# Swaps in an antibody Fv against a DUF2249 domain-containing protein

The target is a DUF2249 domain-containing protein from Gammaproteobacteria, and the binder is an antibody Fv, numbered sequentially along VH and along VL.

Target sequence: MSRPGELCCDVQDLPAPEPMNEVLKALEQIQPGGYVRMMHRMEPGPLYGVLRDMGYEYQIQLQGEAPFELMIYHKGDELALQRLAQAYGDLER
Starting design, VH and VL: VH: EVQLVESGGGLVQPGGSLRLSCAASGFTIRDFAIHWVRQAPGKGLEWVASIYPETGRTYYADSVKGRFTISADTSKNTAYLQMNSLRAEDTAVYYCARNMFYTLDNYLEYWGQGTLVTVSS VL: DIQMTQSPSSLSASVGDRVTITCRASQSIGDALAWYQQKPGKAPKLLIYSASTLQSGVPSRFSGSRSGTDFTLTISSLQPEDFATYYCQQAGYNNVVTFGQGTKVEIK

Predicted structure:
Amino acid sequence: MSRPGELCCDVQDLPAPEPMNEVLKALEQIQPGGYVRMMHRMEPGPLYGVLRDMGYEYQIQLQGEAPFELMIYHKGDELALQRLAQAYGDLER
Amino acid sequence: EVQLVESGGGLVQPGGSLRLSCAASGFTIRDFAIHWVRQAPGKGLEWVASIYPETGRTYYADSVKGRFTISADTSKNTAYLQMNSLRAEDTAVYYCARNMFYTLDNYLEYWGQGTLVTVSS
Amino acid sequence: DIQMTQSPSSLSASVGDRVTITCRASQSIGDALAWYQQKPGKAPKLLIYSASTLQSGVPSRFSGSRSGTDFTLTISSLQPEDFATYYCQQAGYNNVVTFGQGTKVEIK
Repeated sequence: MSRPGELCCDVQDLPAPEPMNEVLKALEQIQPGGYVRMMHRMEPGPLYGVLRDMGYEYQIQLQGEAPFELMIYHKGDELALQRLAQAYGDLER
Repeated sequence: EVQLVESGGGLVQPGGSLRLSCAASGFTIRDFAIHWVRQAPGKGLEWVASIYPETGRTYYADSVKGRFTISADTSKNTAYLQMNSLRAEDTAVYYCARNMFYTLDNYLEYWGQGTLVTVSS
Repeated sequence: DIQMTQSPSSLSASVGDRVTITCRASQSIGDALAWYQQKPGKAPKLLIYSASTLQSGVPSRFSGSRSGTDFTLTISSLQPEDFATYYCQQAGYNNVVTFGQGTKVEIK
């Protein structure tokens, strides 16, 4: 169940604007080689620009435990990418 | 400051096509979802389609799947609705709308003025 | 698909009246519900999001509440500018947006 470097952030049942706040809070906690797994009810449109401006990248998993999952990591973090590939294979960007 | 301006509506025969535009200003459409919502004369609101320009993902109401295509051109800050195989029941005012910033749901904070599409022989 | 059933379809009221409008979701949607006001010839205006949070600039006489899958919009003391059509909308499941049928609030 626990995946190396993964910080789960399940925001499916949170009212707006708490999903955004919780994801940003989770991102403050990850270390080099870590990533946030955001689990949400739908595509998080406004989040993408925020992530880009803060120097994060992401990969998308549809129909995981949640309808929309976003795997978020620091741009250039090769260990996080390796861990994501081992856990999930090739995901969308 | 945020504005959405629809254009491209008009009179068209059944089976015809129209392309609607939604020109955005005061924000970058890449960073939001853009939605089309229509309202037939004297009727309620009906969601038609959504696009997330950053990822290119699109979503459609069952009533328009296969006939309508939503798209976006981020270099022009404009979304489009290509409507093909039009039917009388597609007659409506078509609004474009943008979701809220800081919420990750589709609460439609800003709306354009709408553009009228009339499908009639 | 989630259906939003709104009632009544219309009502007549006087300035100063307390008005309530209800909306029922066909399944649980949590707090992912919005209310809109629309006046003739105008685009809808967002009043309430997350079931009960007022949009900026919306008067405090408007309020929203939830009990399970039942949602209520309340106008505590109706004003002349509140005669309009009101719509509920589910906002957060499967990238699908669904509106209620609308409630027309008319002057008595």

Every structure and every outcome below comes from computation; nothing here has been measured.

## 1. VH 31, VH 105 and VL 50

The first parent is the starting design. This trial makes three swaps: VH aspartate 31 to arginine, VH aspartate 105 to alanine, and VL serine 50 to glutamate. Together they are predicted to be strongly deleterious, so the parent stays.

In the parent, VH Asp31 forms a salt bridge with the target's Arg52, VH Asp105 forms one with the target's Arg41, and the VL Ser50 side chain hydrogen-bonds to the backbone of the target's Ala16. The new complex can't be modelled reliably, so its contacts can't be read. One likely problem is charge: arginine 31 would face another arginine.

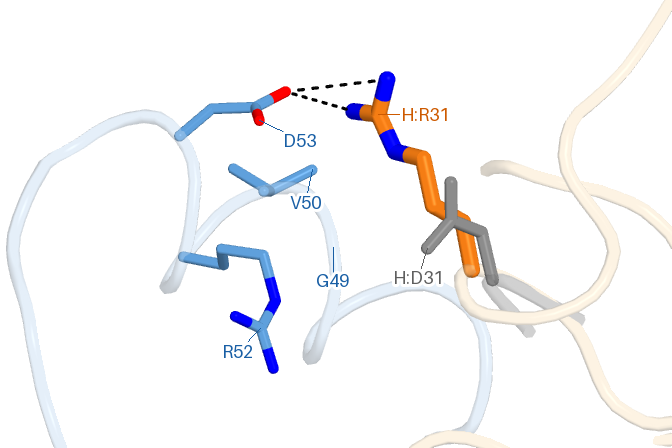
Close-up of VH aspartate 31 to arginine, with the target's Gly49, Val50, Arg52 and Asp53. Only one of the repeated predictions is pictured each time, with dashes for its possible hydrogen bonds; the description keeps to bonds found in a majority of the models.

## 2. VL 94

The single swap is VL asparagine 94 to glycine. It is predicted to be neutral, and the parent is kept.

VL Asn94 meets the target's Arg41 through a hydrogen bond between the two backbones. Glycine 94 has only light contact with the target's Arg41 and Met42, while VH Thr55 now also touches the target's Tyr58. The asparagine side chain probably contributes little, since the parent's bond here doesn't use it.

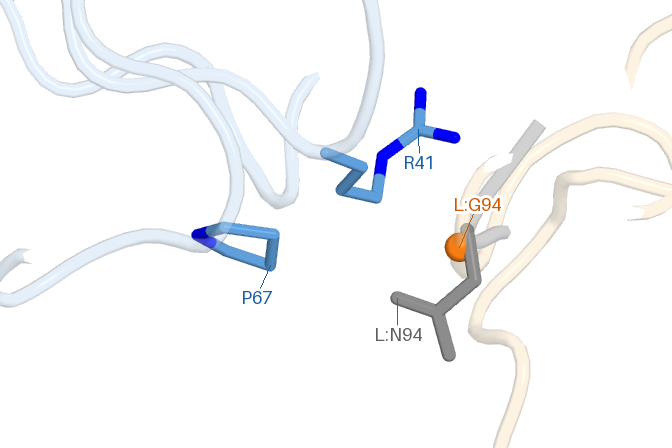
Close-up of VL asparagine 94 to glycine, with the target's Arg41 and Pro67.

## 3. VH 55, VH 59, VH 99 and VL 92

Four swaps go in together: VH threonine 55 to glutamine, VH tyrosine 59 to arginine, VH asparagine 99 to methionine, and VL glycine 92 to tryptophan. Computed binding goes down by a large margin, and the parent is unchanged.

VH Thr55 and VH Tyr59 both hydrogen-bond to the target's Glu43, VH Asn99 just reaches the target's Pro46, and the backbone of VL Gly92 bonds to the target's Arg41. No trustworthy model of the new complex exists to compare. Bulk is a plausible factor, because tryptophan is far larger than glycine, but the trial can't separate the four.

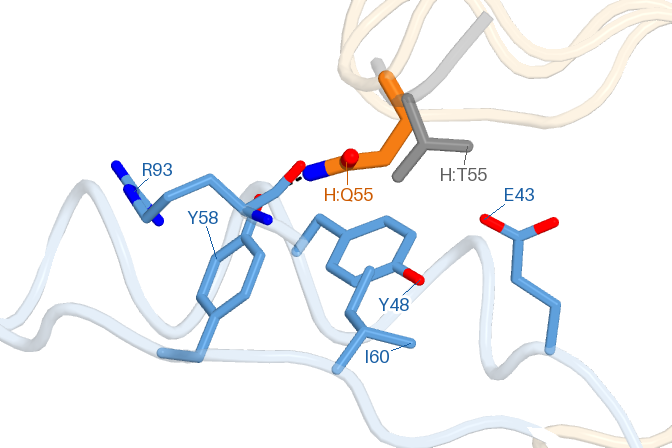
Close-up of VH threonine 55 to glutamine, with the target's Glu43, Tyr48, Tyr58, Ile60 and Arg93.

## 4. VH 31, VH 54 and VH 104

Here the swaps are VH aspartate 31 to tryptophan, VH glutamate 54 to glutamine, and VH leucine 104 to tryptophan. The result is expected to be a much weaker binder than the parent, which therefore remains.

VH Asp31 and VH Glu54 both form salt bridges with the target's Arg52, and Glu54 also touches Tyr48 and hydrogen-bonds to Tyr58. VH Leu104 sits among the target's Pro19, Met20, His40, Pro44 and Pro46, with a backbone hydrogen bond to His40. The new arrangement is too uncertain to interpret. Removing both negative charges facing Arg52 may well contribute.

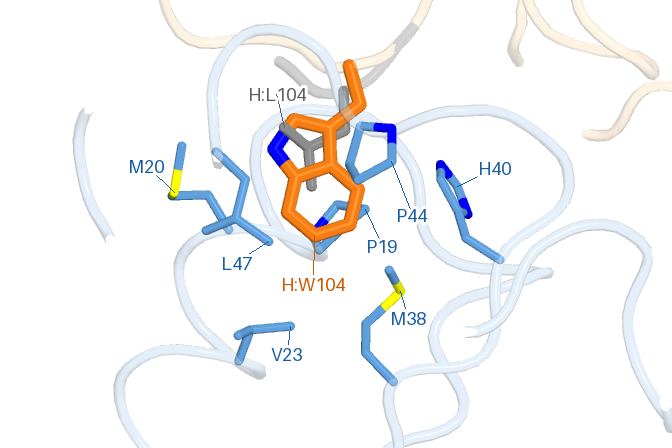
Close-up of VH leucine 104 to tryptophan, with the target's Pro19, Met20, Val23, Met38, His40, Pro44 and Leu47.

## 5. VH 52, VH 104, VL 31 and VL 50

This trial combines VH tyrosine 52 to valine, VH leucine 104 to histidine, VL aspartate 31 to glutamate, and VL serine 50 to glutamine. The set is expected to hurt binding badly, and the parent holds.

VH Tyr52 lies against the target's Glu43 and Gly45, and VL Asp31 only grazes Pro15. VH Leu104 fills its largely nonpolar pocket, and VL Ser50 holds the backbone of Ala16. Again the model gives no dependable placement. Histidine is more polar than leucine, which may suit that pocket poorly, though blame can't be assigned.

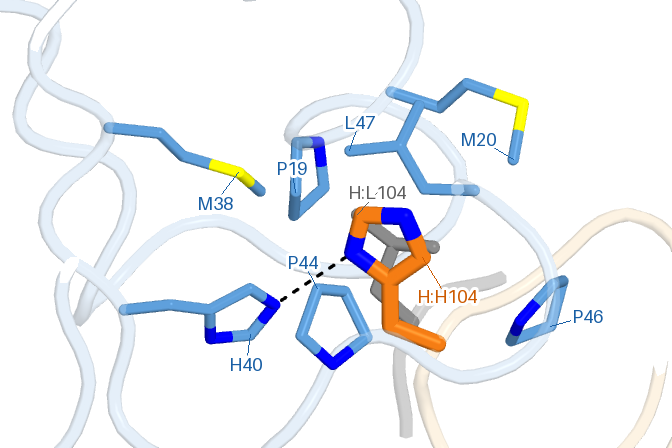
Close-up of VH leucine 104 to histidine, with the target's Pro19, Met20, Met38, His40, Pro44, Pro46 and Leu47.

## 6. VH 30

One swap is tested: VH arginine 30 to serine. Predicted binding is weaker, and the parent carries on unchanged.

VH Arg30 lies against the target's Arg52 even though both are positively charged. Serine 30 has no lasting contact with the target, and a new touch between VH Thr55 and the target's Tyr58 doesn't make up for it. The likely reason is size: serine is too short to replace arginine's contact, which seems to outweigh the like charges.

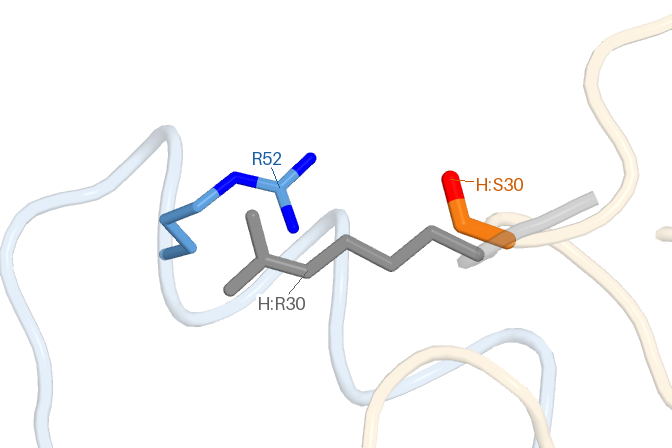
Close-up of VH arginine 30 to serine, with the target's Arg52.

## 7. VH 54, VH 57 and VH 99

The swaps are VH glutamate 54 to valine, VH arginine 57 to histidine, and VH asparagine 99 to isoleucine. Computed binding stays about level with the parent, so none of them is carried forward.

Valine 54 still touches the target's Tyr48 but gives up the salt bridge with Arg52 and the hydrogen bond to Tyr58. Histidine 57 trades arginine's salt bridge with Glu92 for hydrogen bonds to Glu43 and Glu92, and stays against Ile60. Isoleucine 99 rests more firmly on Pro46. Gains and losses may offset each other, but the trial can't show which swap does what.

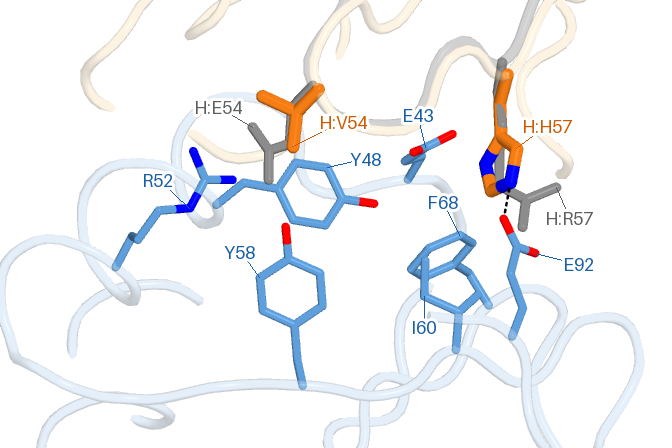
Close-up of VH arginine 57 to histidine and VH glutamate 54 to valine, with the target's Glu43, Tyr48, Arg52, Tyr58, Ile60, Phe68 and Glu92.

## 8. VH 52

The swap is VH tyrosine 52 to isoleucine, on its own. Predicted binding is stronger, and this design becomes the new parent.

Tyrosine 52 touches the target's Glu43 and Gly45; isoleucine keeps both and adds Tyr48. Nearby, VH Thr55 reaches Tyr58, VH Arg57 forms a salt bridge with Glu43, and VH Tyr102 meets Pro17. A compact, nonpolar side chain appears to suit this spot beside Tyr48 better than a large aromatic one.

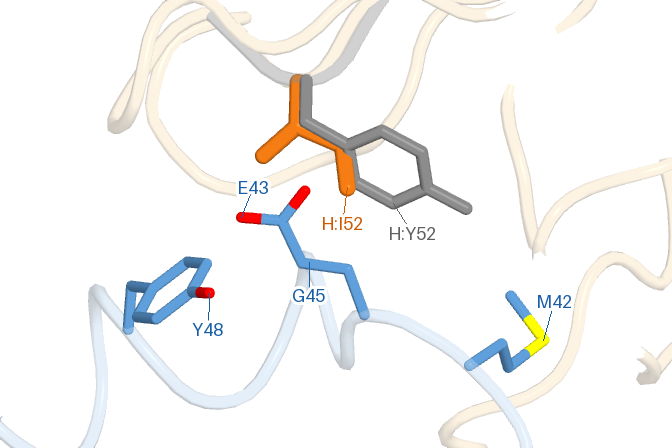
Close-up of VH tyrosine 52 to isoleucine, with the target's Met42, Glu43, Gly45 and Tyr48.

## 9. VH 59, VH 104 and VH 105

On the Ile52 parent, three swaps are made: VH tyrosine 59 to histidine, VH leucine 104 to tyrosine, and VH aspartate 105 to arginine. They are predicted to be highly deleterious as a group, and the parent stays.

The parent has VH Tyr59 hydrogen-bonded to the target's Glu43, VH Leu104 in its pocket, now also touching Leu47, and VH Asp105 in a salt bridge with Arg41. The new complex has no reliable model. Arginine 105 would replace an attraction to Arg41 with a repulsion, a reasonable partial explanation.

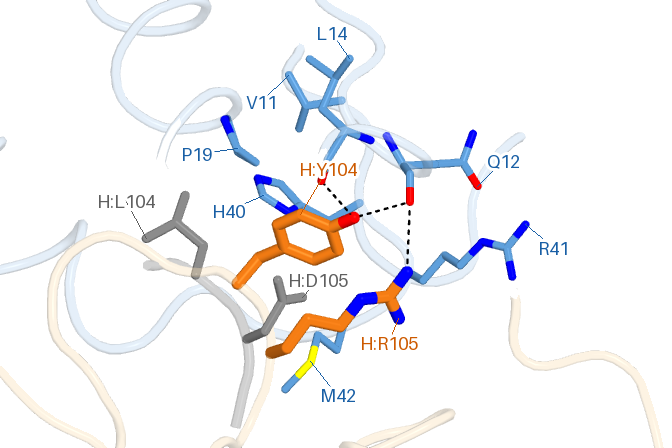
Close-up of VH leucine 104 to tyrosine and VH aspartate 105 to arginine, with the target's Val11, Gln12, Leu14, Pro19, His40, Arg41 and Met42.

## 10. VH 104

VH leucine 104 to tryptophan is now tried alone. It is expected to be a weaker binder than the parent, which is retained.

Tryptophan keeps all of leucine's neighbours in the target and adds Val23 and Met38, yet loses the backbone hydrogen bond to His40. VH Tyr102 also lets go of the target's Pro17 and Asn21. More contact isn't better here, perhaps because tryptophan is too large for a pocket that leucine already fills.

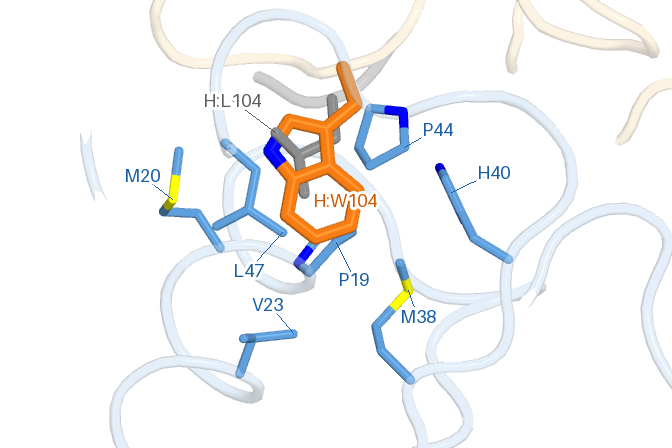
Close-up of VH leucine 104 to tryptophan, with the target's Pro19, Met20, Val23, Met38, His40, Pro44 and Leu47.

## 11. VH 103, VH 104 and VL 94

The swaps are VH threonine 103 to tryptophan, VH leucine 104 to glutamine, and VL asparagine 94 to glutamate. Computed binding drops sharply, and the parent remains in place.

Tryptophan 103 keeps threonine's contact with the target's Ala16 and adds Pro17, and glutamate 94 keeps the backbone bond to Arg41. Glutamine 104 still reaches Pro19 and His40 but leaves Met20, Pro44, Pro46 and Leu47. Putting a polar side chain in a mostly nonpolar pocket is the likeliest cost, though the trial doesn't isolate it.

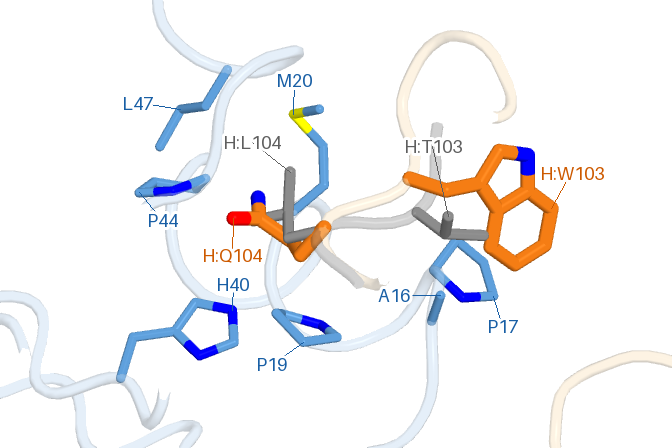
Close-up of VH leucine 104 to glutamine and VH threonine 103 to tryptophan, with the target's Ala16, Pro17, Pro19, Met20, His40, Pro44 and Leu47.

## 12. VH 52, VH 103, VH 105 and VL 93

Four swaps are combined: VH isoleucine 52 to leucine, VH threonine 103 to proline, VH aspartate 105 to glutamate, and VL tyrosine 93 to tryptophan. Predicted binding is far weaker, and the parent keeps its place.

Leucine 52 loses the target's Tyr48, and VH Glu54 loses its hydrogen bond to Tyr58. Otherwise much survives: proline 103 still touches Ala16, glutamate 105 keeps the salt bridge with Arg41 and adds Met42, and tryptophan 93 lies more firmly on Arg41. These contacts don't account for so large a fall.

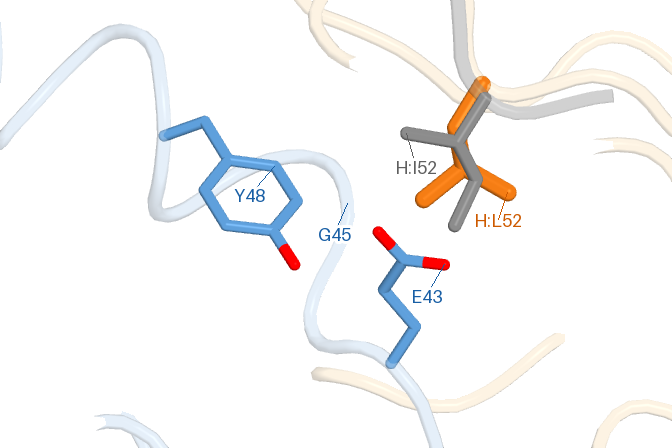
Close-up of VH isoleucine 52 to leucine, with the target's Glu43, Gly45 and Tyr48.

## 13. VH 99

The only swap is VH asparagine 99 to glutamate. It is predicted to be neutral, leaving the parent as it was.

Both side chains make only marginal contact with the target's Pro46. VH Asp105 gains Met42, while VH Tyr102 loses Pro17 and Asn21. With so little contact at position 99 before or after, a flat result is unsurprising.

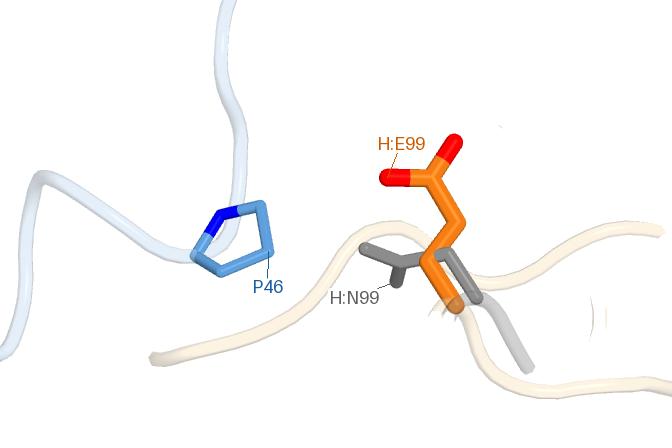
Close-up of VH asparagine 99 to glutamate, with the target's Pro46.

## 14. VH 108

VH leucine 108 to phenylalanine is tested alone. No real change in binding is predicted, and the parent is kept.

Neither side chain holds any lasting contact with the target. VH Tyr102 again loses Pro17 and Asn21, without a predicted penalty. The swap probably sits too far from the target to matter directly.

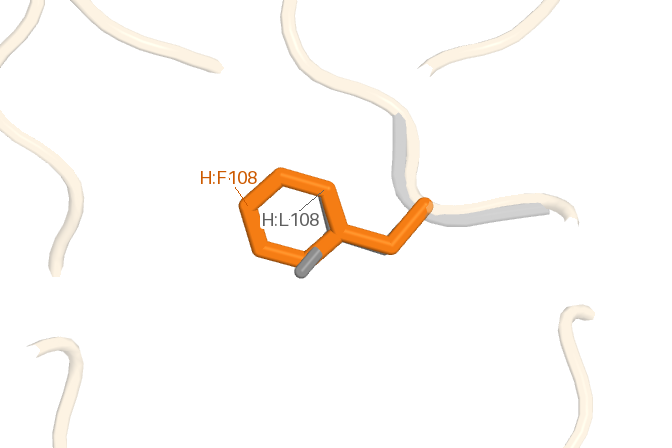
Close-up of VH leucine 108 to phenylalanine, with no target residue close enough to be drawn.

## 15. VH 99, VL 30, VL 32 and VL 91

This trial joins VH asparagine 99 to glutamate with VL glycine 30 to threonine, VL alanine 32 to aspartate, and VL alanine 91 to proline. Together they are expected to help, and all four enter the new parent.

Aspartate 32 forms a salt bridge with the target's Arg41, which alanine barely reached. Threonine 30 gains Asp13, glutamate 99 now sits against Pro46, and proline 91 still only brushes Met42. The VL Gly92 backbone bond to Arg41 is lost. Opposite charges at VL 32 and Arg41 offer a plausible reason, but credit belongs to the group; glutamate 99 alone was neutral on the earlier parent.

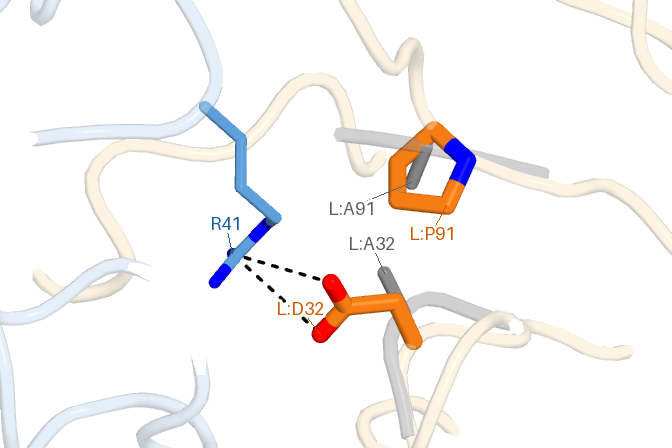
Close-up of VL alanine 32 to aspartate and VL alanine 91 to proline, with the target's Arg41.

## 16. VH 102

The swap is VH tyrosine 102 to asparagine. Computed binding neither rises nor falls appreciably, and the parent keeps its tyrosine.

Tyrosine 102 lies against the target's Pro17; the smaller asparagine only skims Pro17 and Met20. That contact seems to be worth little.

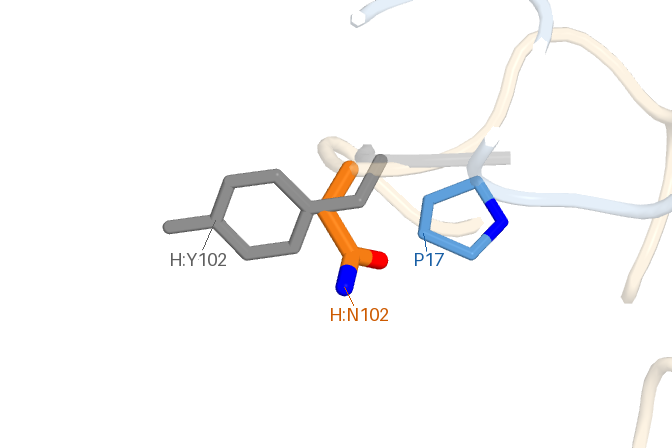
Close-up of VH tyrosine 102 to asparagine, with the target's Pro17.

## 17. VH 52, VH 102, VH 105 and VL 91

The swaps are VH isoleucine 52 to glutamate, VH tyrosine 102 to lysine, VH aspartate 105 to alanine, and VL proline 91 back to alanine. The combination is expected to be a far weaker binder, so the parent stands.

Glutamate 52 keeps isoleucine's contacts with the target's Glu43, Gly45 and Tyr48, and lysine 102 moves from Pro17 to Met20. Alanine 105 loses the salt bridge with Arg41. Charge is the probable theme, with a negative side chain placed beside Glu43 and another removed from Arg41, but the shares can't be divided.

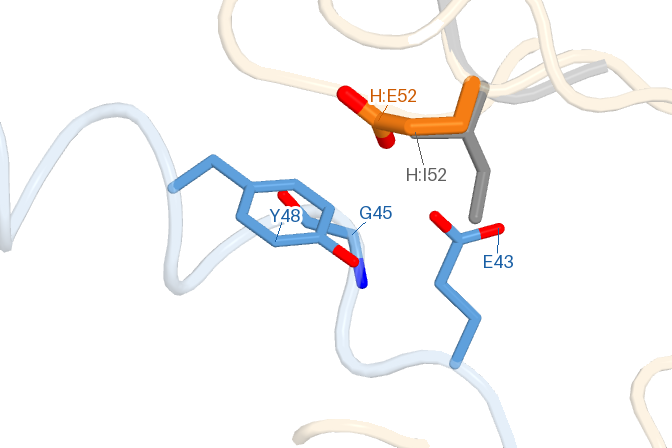
Close-up of VH isoleucine 52 to glutamate, with the target's Glu43, Gly45 and Tyr48.

## 18. VH 33, VH 53 and VL 94

Three swaps are made: VH alanine 33 to serine, VH proline 53 to glycine, and VL asparagine 94 to glycine. Predicted binding is stronger, and all three are carried forward.

Serine 33 barely meets the target's Gly45, and glycine 53 has no lasting contact, like the proline before it. Glycine 94 gives up Pro67 but keeps the backbone bond to Arg41. Elsewhere, VH Phe32 comes to rest on Pro46 and VL Asn95 on Glu43. The direct contacts explain the gain only partly, and glycine 94 alone was neutral on the starting design.

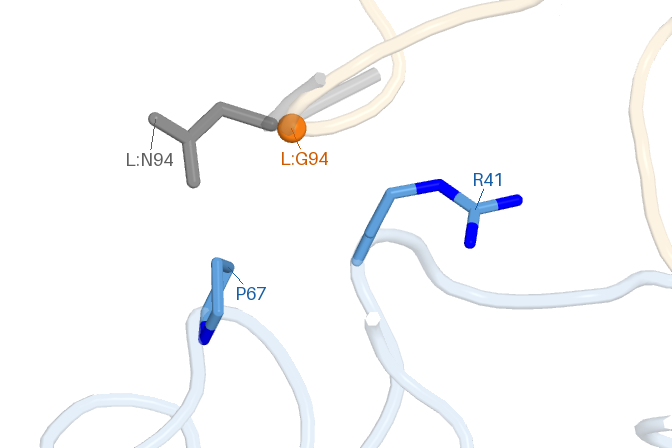
Close-up of VL asparagine 94 to glycine, with the target's Arg41 and Pro67.

## The overall best

The design from trial 18 is the best of the run, with predicted binding far stronger than the starting design's. It carries Ser33, Ile52, Gly53 and Glu99 in VH, and Thr30, Asp32, Pro91 and Gly94 in VL.

Final design, VH and VL: VH: EVQLVESGGGLVQPGGSLRLSCAASGFTIRDFSIHWVRQAPGKGLEWVASIIGETGRTYYADSVKGRFTISADTSKNTAYLQMNSLRAEDTAVYYCAREMFYTLDNYLEYWGQGTLVTVSS VL: DIQMTQSPSSLSASVGDRVTITCRASQSITDDLAWYQQKPGKAPKLLIYSASTLQSGVPSRFSGSRSGTDFTLTISSLQPEDFATYYCQQPGYGNVVTFGQGTKVEIK

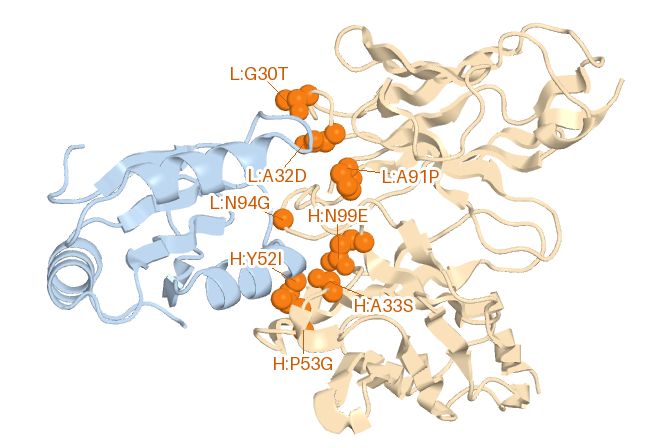
The whole final complex, with the target pale blue, the binder pale orange, and side chains that differ from the start as orange spheres.

## What this target wants from a binder

The clearest lessons come from single swaps. The predictions favor isoleucine at VH 52, beside the target's Glu43, Gly45 and Tyr48; tyrosine does less well, while valine, leucine and glutamate appear only in losing combinations. They favor leucine at VH 104, in the pocket around Pro19, Met20, Pro44 and Leu47. Tryptophan alone is worse there, and histidine, glutamine and tyrosine all fall within groups that do badly. They also favor keeping arginine at VH 30, despite its like charge near Arg52.

The target's arginines seem to want negative partners: VH Asp31 for Arg52, and VH Asp105 and VL Asp32 for Arg41. This rests on combined swaps, so it is less certain. VH Glu54 also pairs with Arg52, yet valine there is tolerated in one combination. At VH 105, even glutamate, which keeps the salt bridge, sits in a losing group, so aspartate is the safer choice.

VH 99, 102 and 108 look forgiving when changed alone. At VL 94 the backbone makes the key contact, so glycine is acceptable. The predictions advise against placing positive charge opposite Arg41 or Arg52, polar or oversized side chains in the VH 104 pocket, and many simultaneous changes at contacts that already work.